The binder covered a largely helical surface of an acyl carrier protein from Mesorhizobium, where nonpolar side chains lay beside several glutamates. It was a nanobody of 126 residues, numbered sequentially along its chain rather than by an antibody scheme. Nothing was tested at the bench: all structures and changes in binding came from computation.

Target sequence, possibly one domain of the protein: MVKHNRGYDFALTAPLELKRIFQTGRLGQMINRIRALFARNEALSFNIETLSDHDNLYDAGMTSFASVQIMLAIEEEFDTEFPEEMLTRRTFASLANIAEAVSKLAKQAV

Starting binder: QVQLQESGGGLVQAGGSLRLSCAASGGTSSIFSMAWFRQAPGKAREFAAGIIKPFDGTDYEDSVKGRFTISRDNAKNTMYLQMNSLKPEDTAVYYCAASKSRSWRGLYRADAMDYWGKGTQVTVSS

A model of the two together, with the target as the first chain:
């Protein structure tokens, strides 16, 4: 009984864990690509490698002009275009927020 | 077809202020960026200040930073350049320019601008 129940628990948990790992990996890869775009931007007054994925970029010194540069770099990198309603400080407030927005655009492009 | 018309130029004493306006008409919804360029006598036309529609991102040439402020009014399709603490070296023809291009590599390059105004003269006397 105990080992059989443990087998059931593993079977039920394994699909969910794989889904979570897969989703985290995809978003993590996207965040890493976005982070690389920040690292290549020599006009930024801050080092992106010192910030977490959820740190506020405007609090770190990102300007409105830098936001446009990053937006354009993302559009080129991911071969997409942000709709006007996404071009807000909230969308660009963190690497995680940007990655979420890019993820939505990848779904709509299909 | 986008058309740009500058106004607000004139003669002013050093230390004075002027406000330039650039009224845009036609298919203005396609404009991504607008800028002011200036051309002093015997010199090339050079970037002075620019504004990008998303985030109202502004940029300035070093010699005008802190003295010039660019802004826009979407309801009027008009861009403004507030020029304070004017110097004789600010004497130039000021041109409004606009671009549809979303390219950051071509941002504020004169050869990348799609539309130009006729220019307005600013003369700063010493």
């Amino acid at each position: 009984m105990v080992k059989h129940n443990r087998g059931y628990d593993f079977a039920l948990t394994a699909p969910l864990e794989l889904k979570r790992i897969f989703q985290t990996g995809r978003l993590g890869q996207m965040i890493n690509r976005i982070r690389a775009l920040f690292a290549r931007n020599e006009a930024l007054s801050f080092n992106i490698e010192t910030l977490s994925d959820h740190d506020n970029l405007y609090d770190a010194g990102m300007t409105s002009f830098a936001s446009v540069q990053i937006m354009l770099a993302i559009e080129e990198e991911f071969d997409t275009e942000f709709p006007e309603e996404m071009l807000t400080r909230r969308t660009f407030a963190s690497l995680a927020n940007i990655a979420e927005a890019v993820s939505k655009l990848a779904k709509q492009a299909v | 077809q986008v058309q740009l018309q500058e106004s607000g130029g004139g003669l002013v004493q050093a230390g004075g202020s002027l406000r330039l306006s650039c009224a845009a008409s036609g298919g203005t919804s396609s404009i991504f960026s607008m800028a002011w360029f200036r051309q002093a006598p015997g010199k090339a036309r050079e970037f002075a200040a620019g504004i990008i529609k998303p985030f109202d991102g502004t940029d300035y040439e070093d010699s005008v930073k802190g003295r010039f402020t660019i802004s826009r009014d979407n309801a009027k399709n008009t861009m403004y350049l507030q020029m304070n603490s004017l110097k004789p070296e600010d004497t130039a023809v000021y041109y409004c320019a606009a671009s549809k291009s979303r390219s950051w590599r071509g941002l504020y390059r004169a050869d990348a601008m799609d539309y130009w105004g006729k220019g307005t003269q600013v003369t700063v006397s010493s």

In the starting model, the binder's F32, in CDR1, rested on target M71 and L72. From CDR2, I52 lay against target F65 and V68, P54 against M71 and L87, and D59 against F65. The binder's F55 spread across target S64, S67, V68, M71, L87, T88 and F92, with a backbone hydrogen bond to S64. From CDR3, W104 touched target L72, L107 touched F65, and R102 formed salt bridges with E75 and E81.

Each candidate made replacements in the running best, initially this starting binder, and was compared with it.

## Candidate 1: S33N, I52G, W104Y

With S33N in CDR1, I52G in CDR2 and W104Y in CDR3, predicted affinity fell. The candidate could not be placed confidently on the target, so only the old contacts offered clues. S33 had made no steady contact, but I52 had covered target F65 and V68, and W104 had lain on target L72. Glycine has no side chain and tyrosine is smaller than tryptophan, so lost nonpolar packing was a plausible cause, though no single replacement could be blamed.

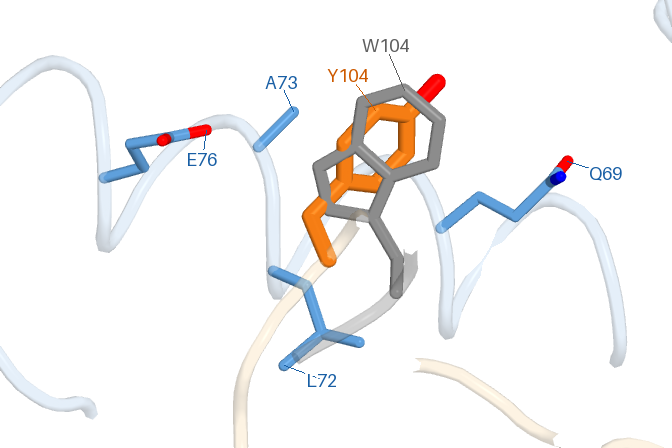
W104Y near target Q69, L72, A73 and E76, with the old side chain gray, the new one orange and target residues blue. The close-ups each come from a single predicted structure, whose polar contacts are dashed; the description keeps to bonds found in a majority of the models.

## Candidate 2: F55N, D56L, R102M

Predicted affinity fell sharply when F55N and D56L in CDR2 were combined with R102M in CDR3. No reliable pose emerged. Asparagine put a small polar group where F55 had covered a broad, partly nonpolar patch, and methionine lacked the charge that had paired R102 with target E75 and E81. Either loss might have mattered more than the change at D56, which had only grazed target S64.

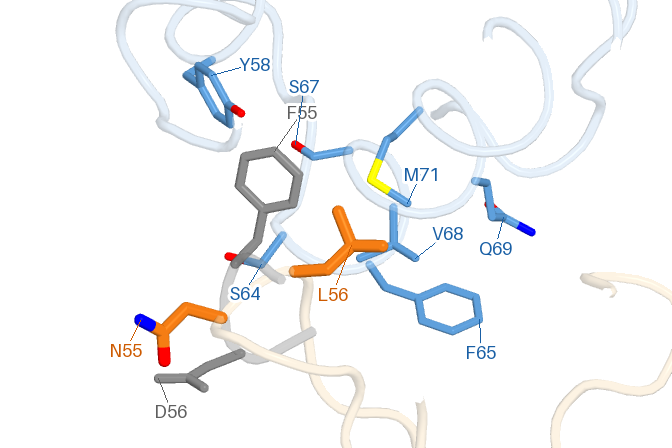
F55N and D56L laid onto the earlier pose, near target S64, F65, S67, V68 and M71.

## Candidate 3: F32G, K53R, D56E

This candidate joined F32G in CDR1 to K53R and D56E in CDR2, and predicted affinity fell a long way. Its position on the target was uncertain. Both CDR2 replacements preserved charge at the fringe of the interface, where K53 had brushed target E84 and D56 had brushed S64. F32G removed a whole ring from target M71 and L72, making it the likeliest, though unproven, cause.

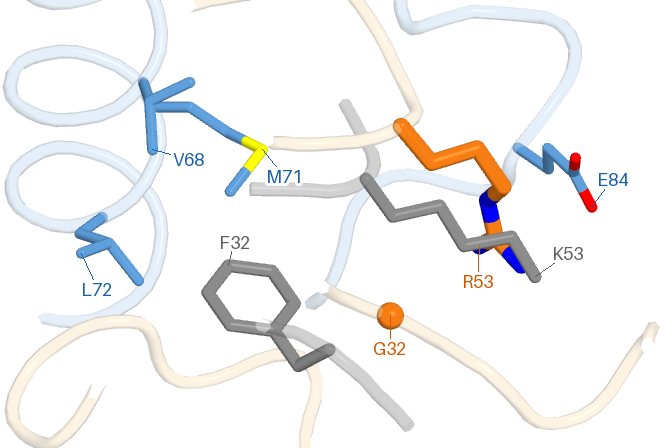
F32G and K53R, with target V68, M71, L72 and E84.

## Candidate 4: F55K, G57M, R102S

A large fall in predicted affinity followed F55K, G57M and R102S, and the model found no convincing pose. Lysine brought a charge to the patch that the F55 ring had covered, while serine could not replace the salt bridges of R102. Methionine also added bulk in CDR2 where G57 had lightly touched target S64, F65 and V68. These effects could not be separated.

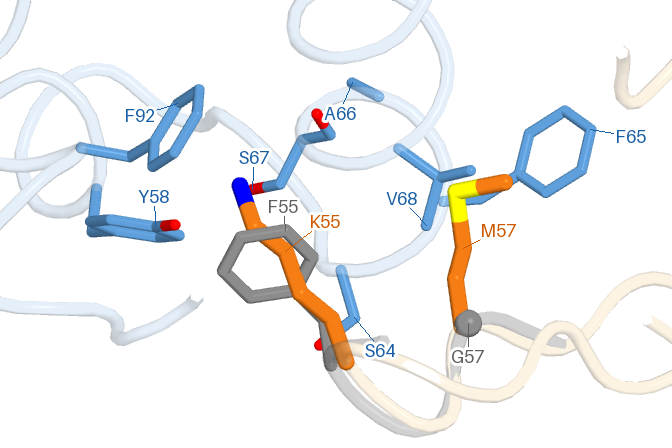
F55K and G57M laid onto the earlier pose, near target S64, F65, S67, V68 and F92.

## Candidate 5: K53S

On its own, K53S in CDR2 lowered predicted affinity and left the pose in doubt. The lysine had scarcely touched target E84, so direct contacts did not explain the result. It may have offered longer-range attraction to this acidic region or helped shape the loop. Even a marginal contact was evidently no guarantee that a residue could be spared.

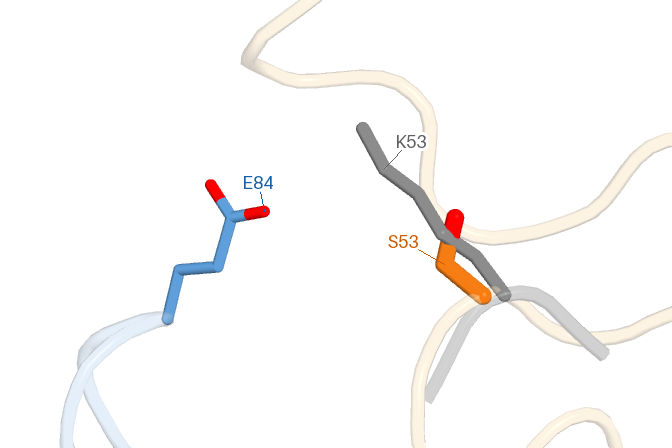
K53S beside target E84.

## Candidate 6: K53H, F55D, D56H

Under the CDR2 replacements K53H, F55D and D56H, predicted affinity fell steeply. Again there was no trustworthy pose. Aspartate is costly to strip of water, and probably suited target V68, M71, L87 and F92 poorly compared with phenylalanine. The histidines also changed the charges beside target E84 and S64, so the loss belonged to the set. The starting binder remained the running best.

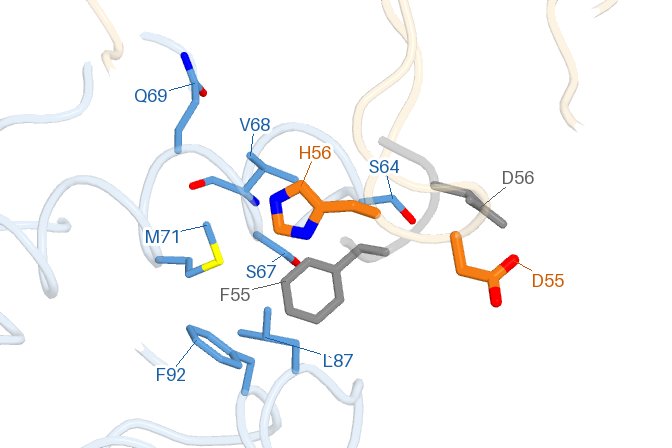
F55D and D56H laid onto the earlier pose, near target S64, V68, M71, L87 and F92.

## Candidate 7: I52W, P54M, G57T

Predicted affinity rose with I52W, P54M and G57T, all in CDR2. W52 covered target F65 and V68, as isoleucine had. M54 kept the proline's contacts with target M71 and L87 and reached on to S67, V68 and F92. T57 packed against target S64, F65 and V68, which glycine had only skimmed. Meanwhile the binder's F55 gave up target V68, M71 and F92 and met R89.

Fuller packing may have helped, but this comparison could not apportion the credit. All three replacements were carried forward in the new running best.

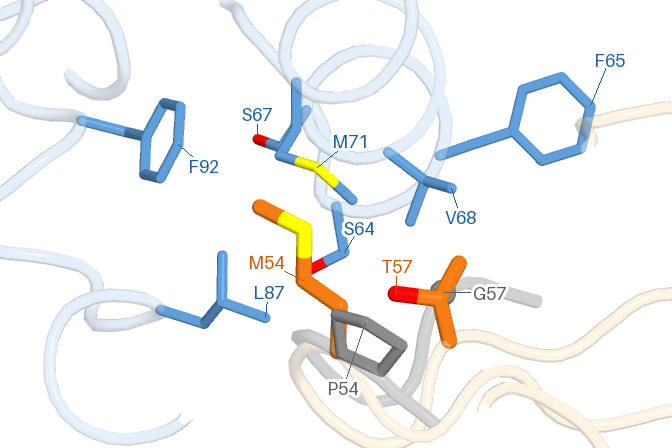
P54M and G57T, with target S64, F65, S67, V68, M71, L87 and F92.

## Candidate 8: T57G

Restoring glycine through T57G made predicted affinity fall. Packing against target S64, F65 and V68 dwindled to light contact with S64 and F65. The binder's M54 also lost target S67, V68 and F92, although F55 recovered V68, M71 and its backbone hydrogen bond to S64. This reversal isolated a benefit of threonine, which perhaps both filled a small gap and steadied the loop. T57 stayed.

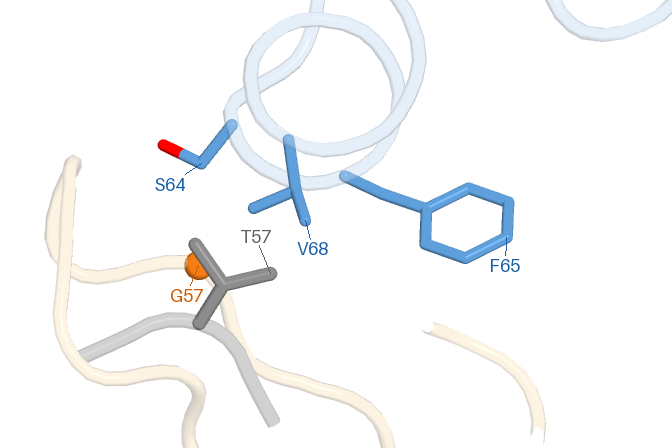
T57G beside target S64, F65 and V68.

## Candidate 9: R102T

The lone CDR3 replacement R102T brought a large fall in predicted affinity, and no dependable pose. In the running best, R102 had formed salt bridges with target E75 and E81, packed against E81 and hydrogen-bonded to the backbone of F82. Threonine is short and neutral, so it probably could neither reach nor complement this acidic site. Here the loss could be assigned to position 102 itself.

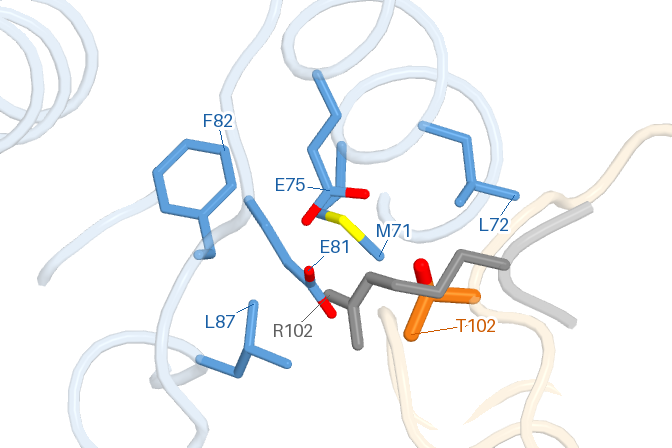
R102T laid onto the earlier pose, near target E75, E81 and F82.

## Candidate 10: M54P

When M54P returned proline to CDR2, predicted affinity rose. The proline touched only target M71 and L87, giving up methionine's reach to S67, V68 and F92. The binder's F55 regained V68 and F92 while leaving S64 and R89, and the binder's D59 lost target F65.

Proline may have stiffened the loop or left more room for the neighboring ring. Methionine's wider reach had therefore not made it the preferred residue. This candidate became the running best, retaining W52 and T57.

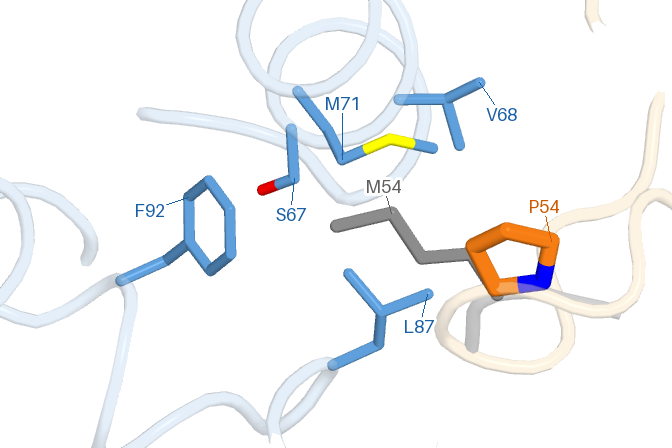
M54P, with target S67, V68, M71, L87 and F92.

## Candidate 11: T57V, R102F, S103N

Together, T57V, R102F and S103N caused predicted affinity to fall heavily, with no confidently placed complex. In the running best, T57 had hydrogen-bonded to the backbone of target S64; valine has a similar shape but no hydroxyl. Phenylalanine could not maintain the salt bridge from R102 to target E75. S103, in CDR3, had barely reached target L72. The missing polar interactions were plausible causes, but their shares were unknown.

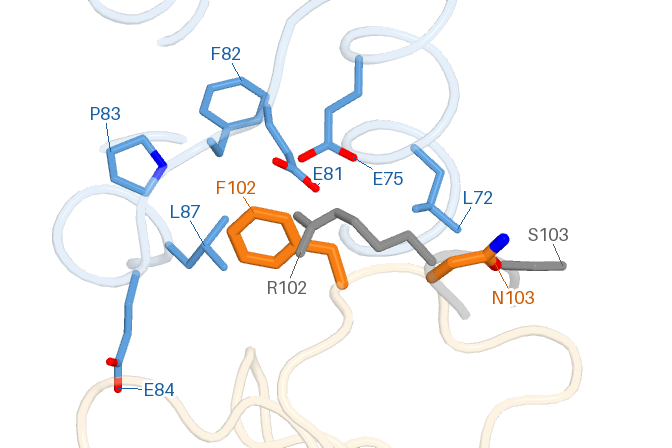
R102F and S103N, with target L72, E75, E81 and E84.

## Candidate 12: R102Y

Predicted affinity fell markedly with R102Y alone. The pose shifted, and tyrosine lay on target E84 in place of arginine's salt bridge to E75 and packing on E81. The binder's F32 left target M71 and L72 for E84, while W52 left F65 and picked up M71 and L87. The arginine thus seemed to help hold the whole binder in register, a role that a large neutral ring did not fill.

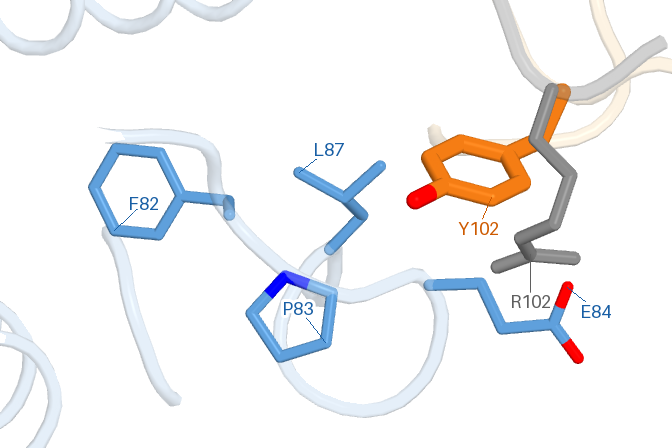
R102Y with the old binder laid onto the new pose, near target F82, P83, E84 and L87.

## Candidate 13: F32A, P54F, T57Y

The combination of F32A, P54F and T57Y produced a steep fall in predicted affinity. No pose was secure enough to interpret. Alanine offered little to cover target M71 and L72, while the new rings at 54 and 57 may have crowded sites that had held compact residues, against target M71 and L87 and against S64, F65 and V68, respectively. Any of these could have contributed.

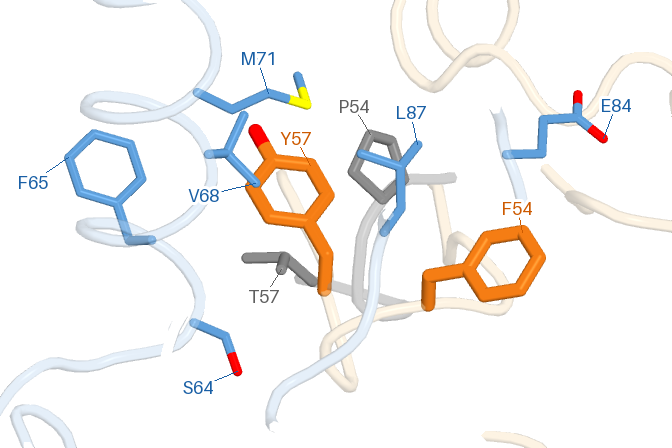
T57Y and P54F, with target S64, F65, V68, M71 and L87.

## Candidate 14: T57V, R102K, Y108W

With T57V in CDR2 and R102K and Y108W in CDR3, predicted affinity fell far below that of the running best. V57 still packed on target S64, F65 and V68 but lacked the hydrogen bond. K102 formed salt bridges with target E75 and E81 and touched L72. W108 made no steady contact, where tyrosine had grazed target F65.

Keeping a positive charge at 102 was not enough to protect this combination. Whether lysine itself was harmful remained open, since the missing hydroxyl at 57 or the larger ring at 108 might have been responsible.

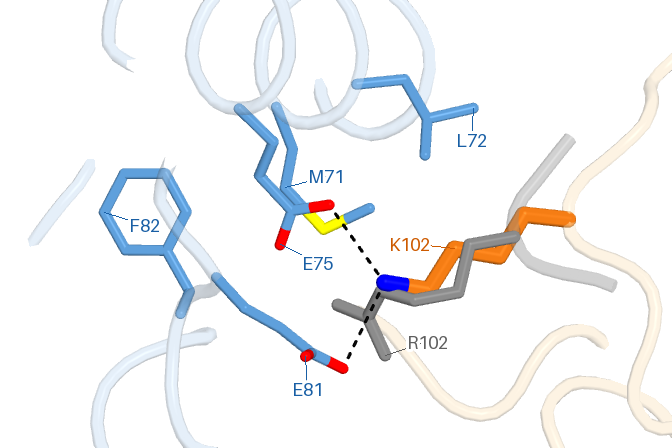
R102K, with target M71, L72, E75, E81 and F82.

## Candidate 15: W52I, S101R, M113Y

A rise in predicted affinity accompanied W52I in CDR2 and S101R and M113Y in CDR3. Isoleucine kept target V68 but let go of F65, which the binder's Y108 now packed against. Neither 101 nor 113 made steady target contact before or after, so the contacts explained little of the gain. Changes in loop shape or overall charge were possible, but untested. All three replacements passed into the running best.

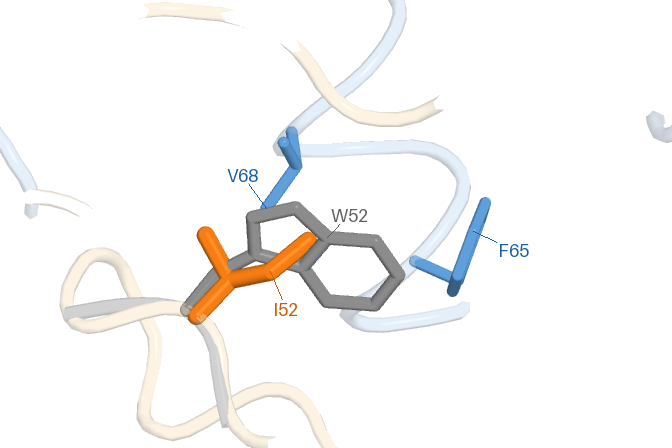
W52I beside target F65 and V68.

## Candidate 16: I52G, W104Y, A112S

Predicted affinity fell substantially with I52G, W104Y and A112S, and the binder had no clear pose. I52 had covered target V68, and W104 had spanned target F65, Q69 and L72, whereas A112 in CDR3 had no steady contact. The first two replacements had also appeared in candidate 1, strengthening the inference that at least one of these large side chains was needed without showing which.

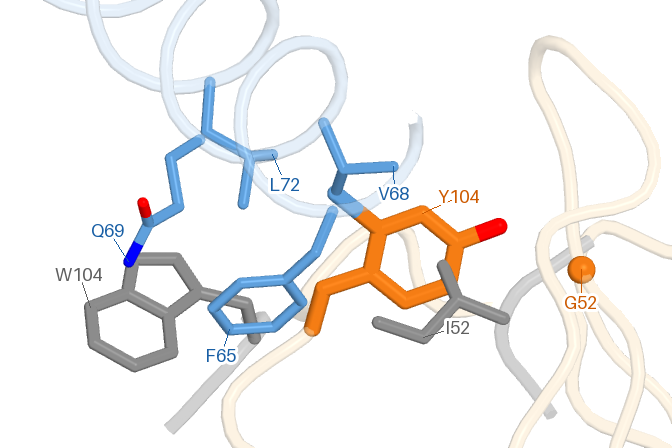
W104Y and I52G, with target F65, V68, Q69 and L72.

## Candidate 17: T57I

Changing only T57I made predicted affinity fall sharply. Isoleucine still packed on target S64, F65 and V68, but could not hydrogen-bond to the S64 backbone. The binder's W104 gained target V68, while Y108 lost F65. Taken with the glycine result, and consistent with the valine and tyrosine candidates, this suggested that the site favored a compact side chain with a hydroxyl close to the backbone. Threonine was retained.

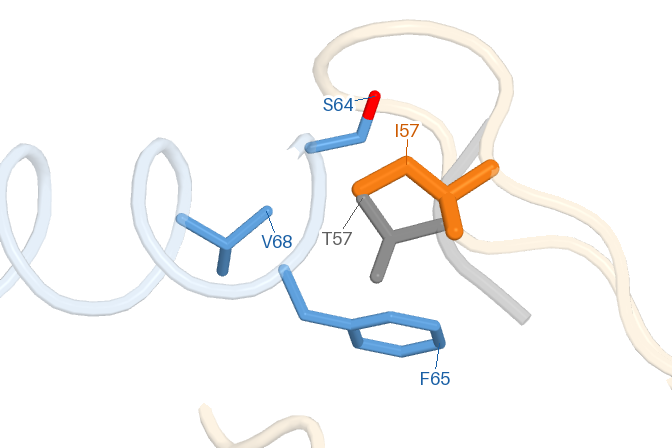
T57I beside target S64, F65 and V68.

## The resulting binder

Candidate 15 was the best overall, with a confidently modelled interface and predicted affinity far above that of the start. Because positions 52 and 54 had reverted, it differed only by G57T, S101R and M113Y.

Final binder: QVQLQESGGGLVQAGGSLRLSCAASGGTSSIFSMAWFRQAPGKAREFAAGIIKPFDTTDYEDSVKGRFTISRDNAKNTMYLQMNSLKPEDTAVYYCAASKRRSWRGLYRADAYDYWGKGTQVTVSS

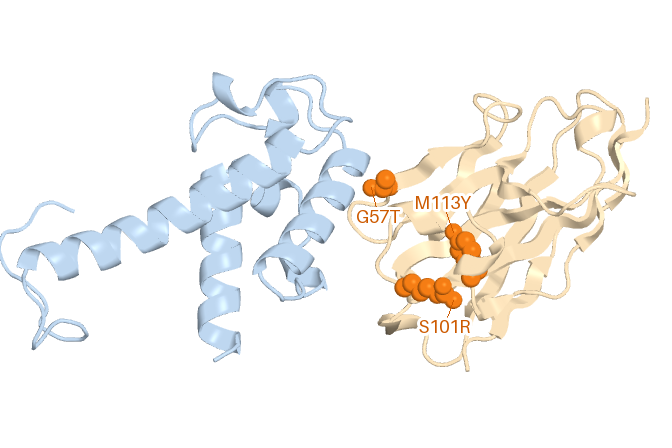
The whole final complex, with the target pale blue, the binder pale orange and side chains that differ from the start as orange spheres.

## What the target favored

The predictions favored nonpolar cover across the target's helical face. The binder's F32 lay on target M71 and L72, I52 on V68, P54 on M71 and L87, W104 on F65, Q69 and L72, and Y108 on F65. Its F55 spanned target S64, S67, V68, L87, T88 and F92. Shrinking 32, 52 or 104, or making 55 polar or charged, always accompanied a fall in predicted affinity, though only in combinations. At 54, proline was directly preferred to methionine.

The clearest preferences were polar. The predictions favored threonine at binder position 57, to pack closely while hydrogen-bonding to the backbone of target S64, and arginine at 102, to pair with target E75 and E81. They also favored lysine over serine at 53, near target E84. They argued against glycine or a purely nonpolar side chain at 57, and above all against a neutral residue, small or aromatic, at 102.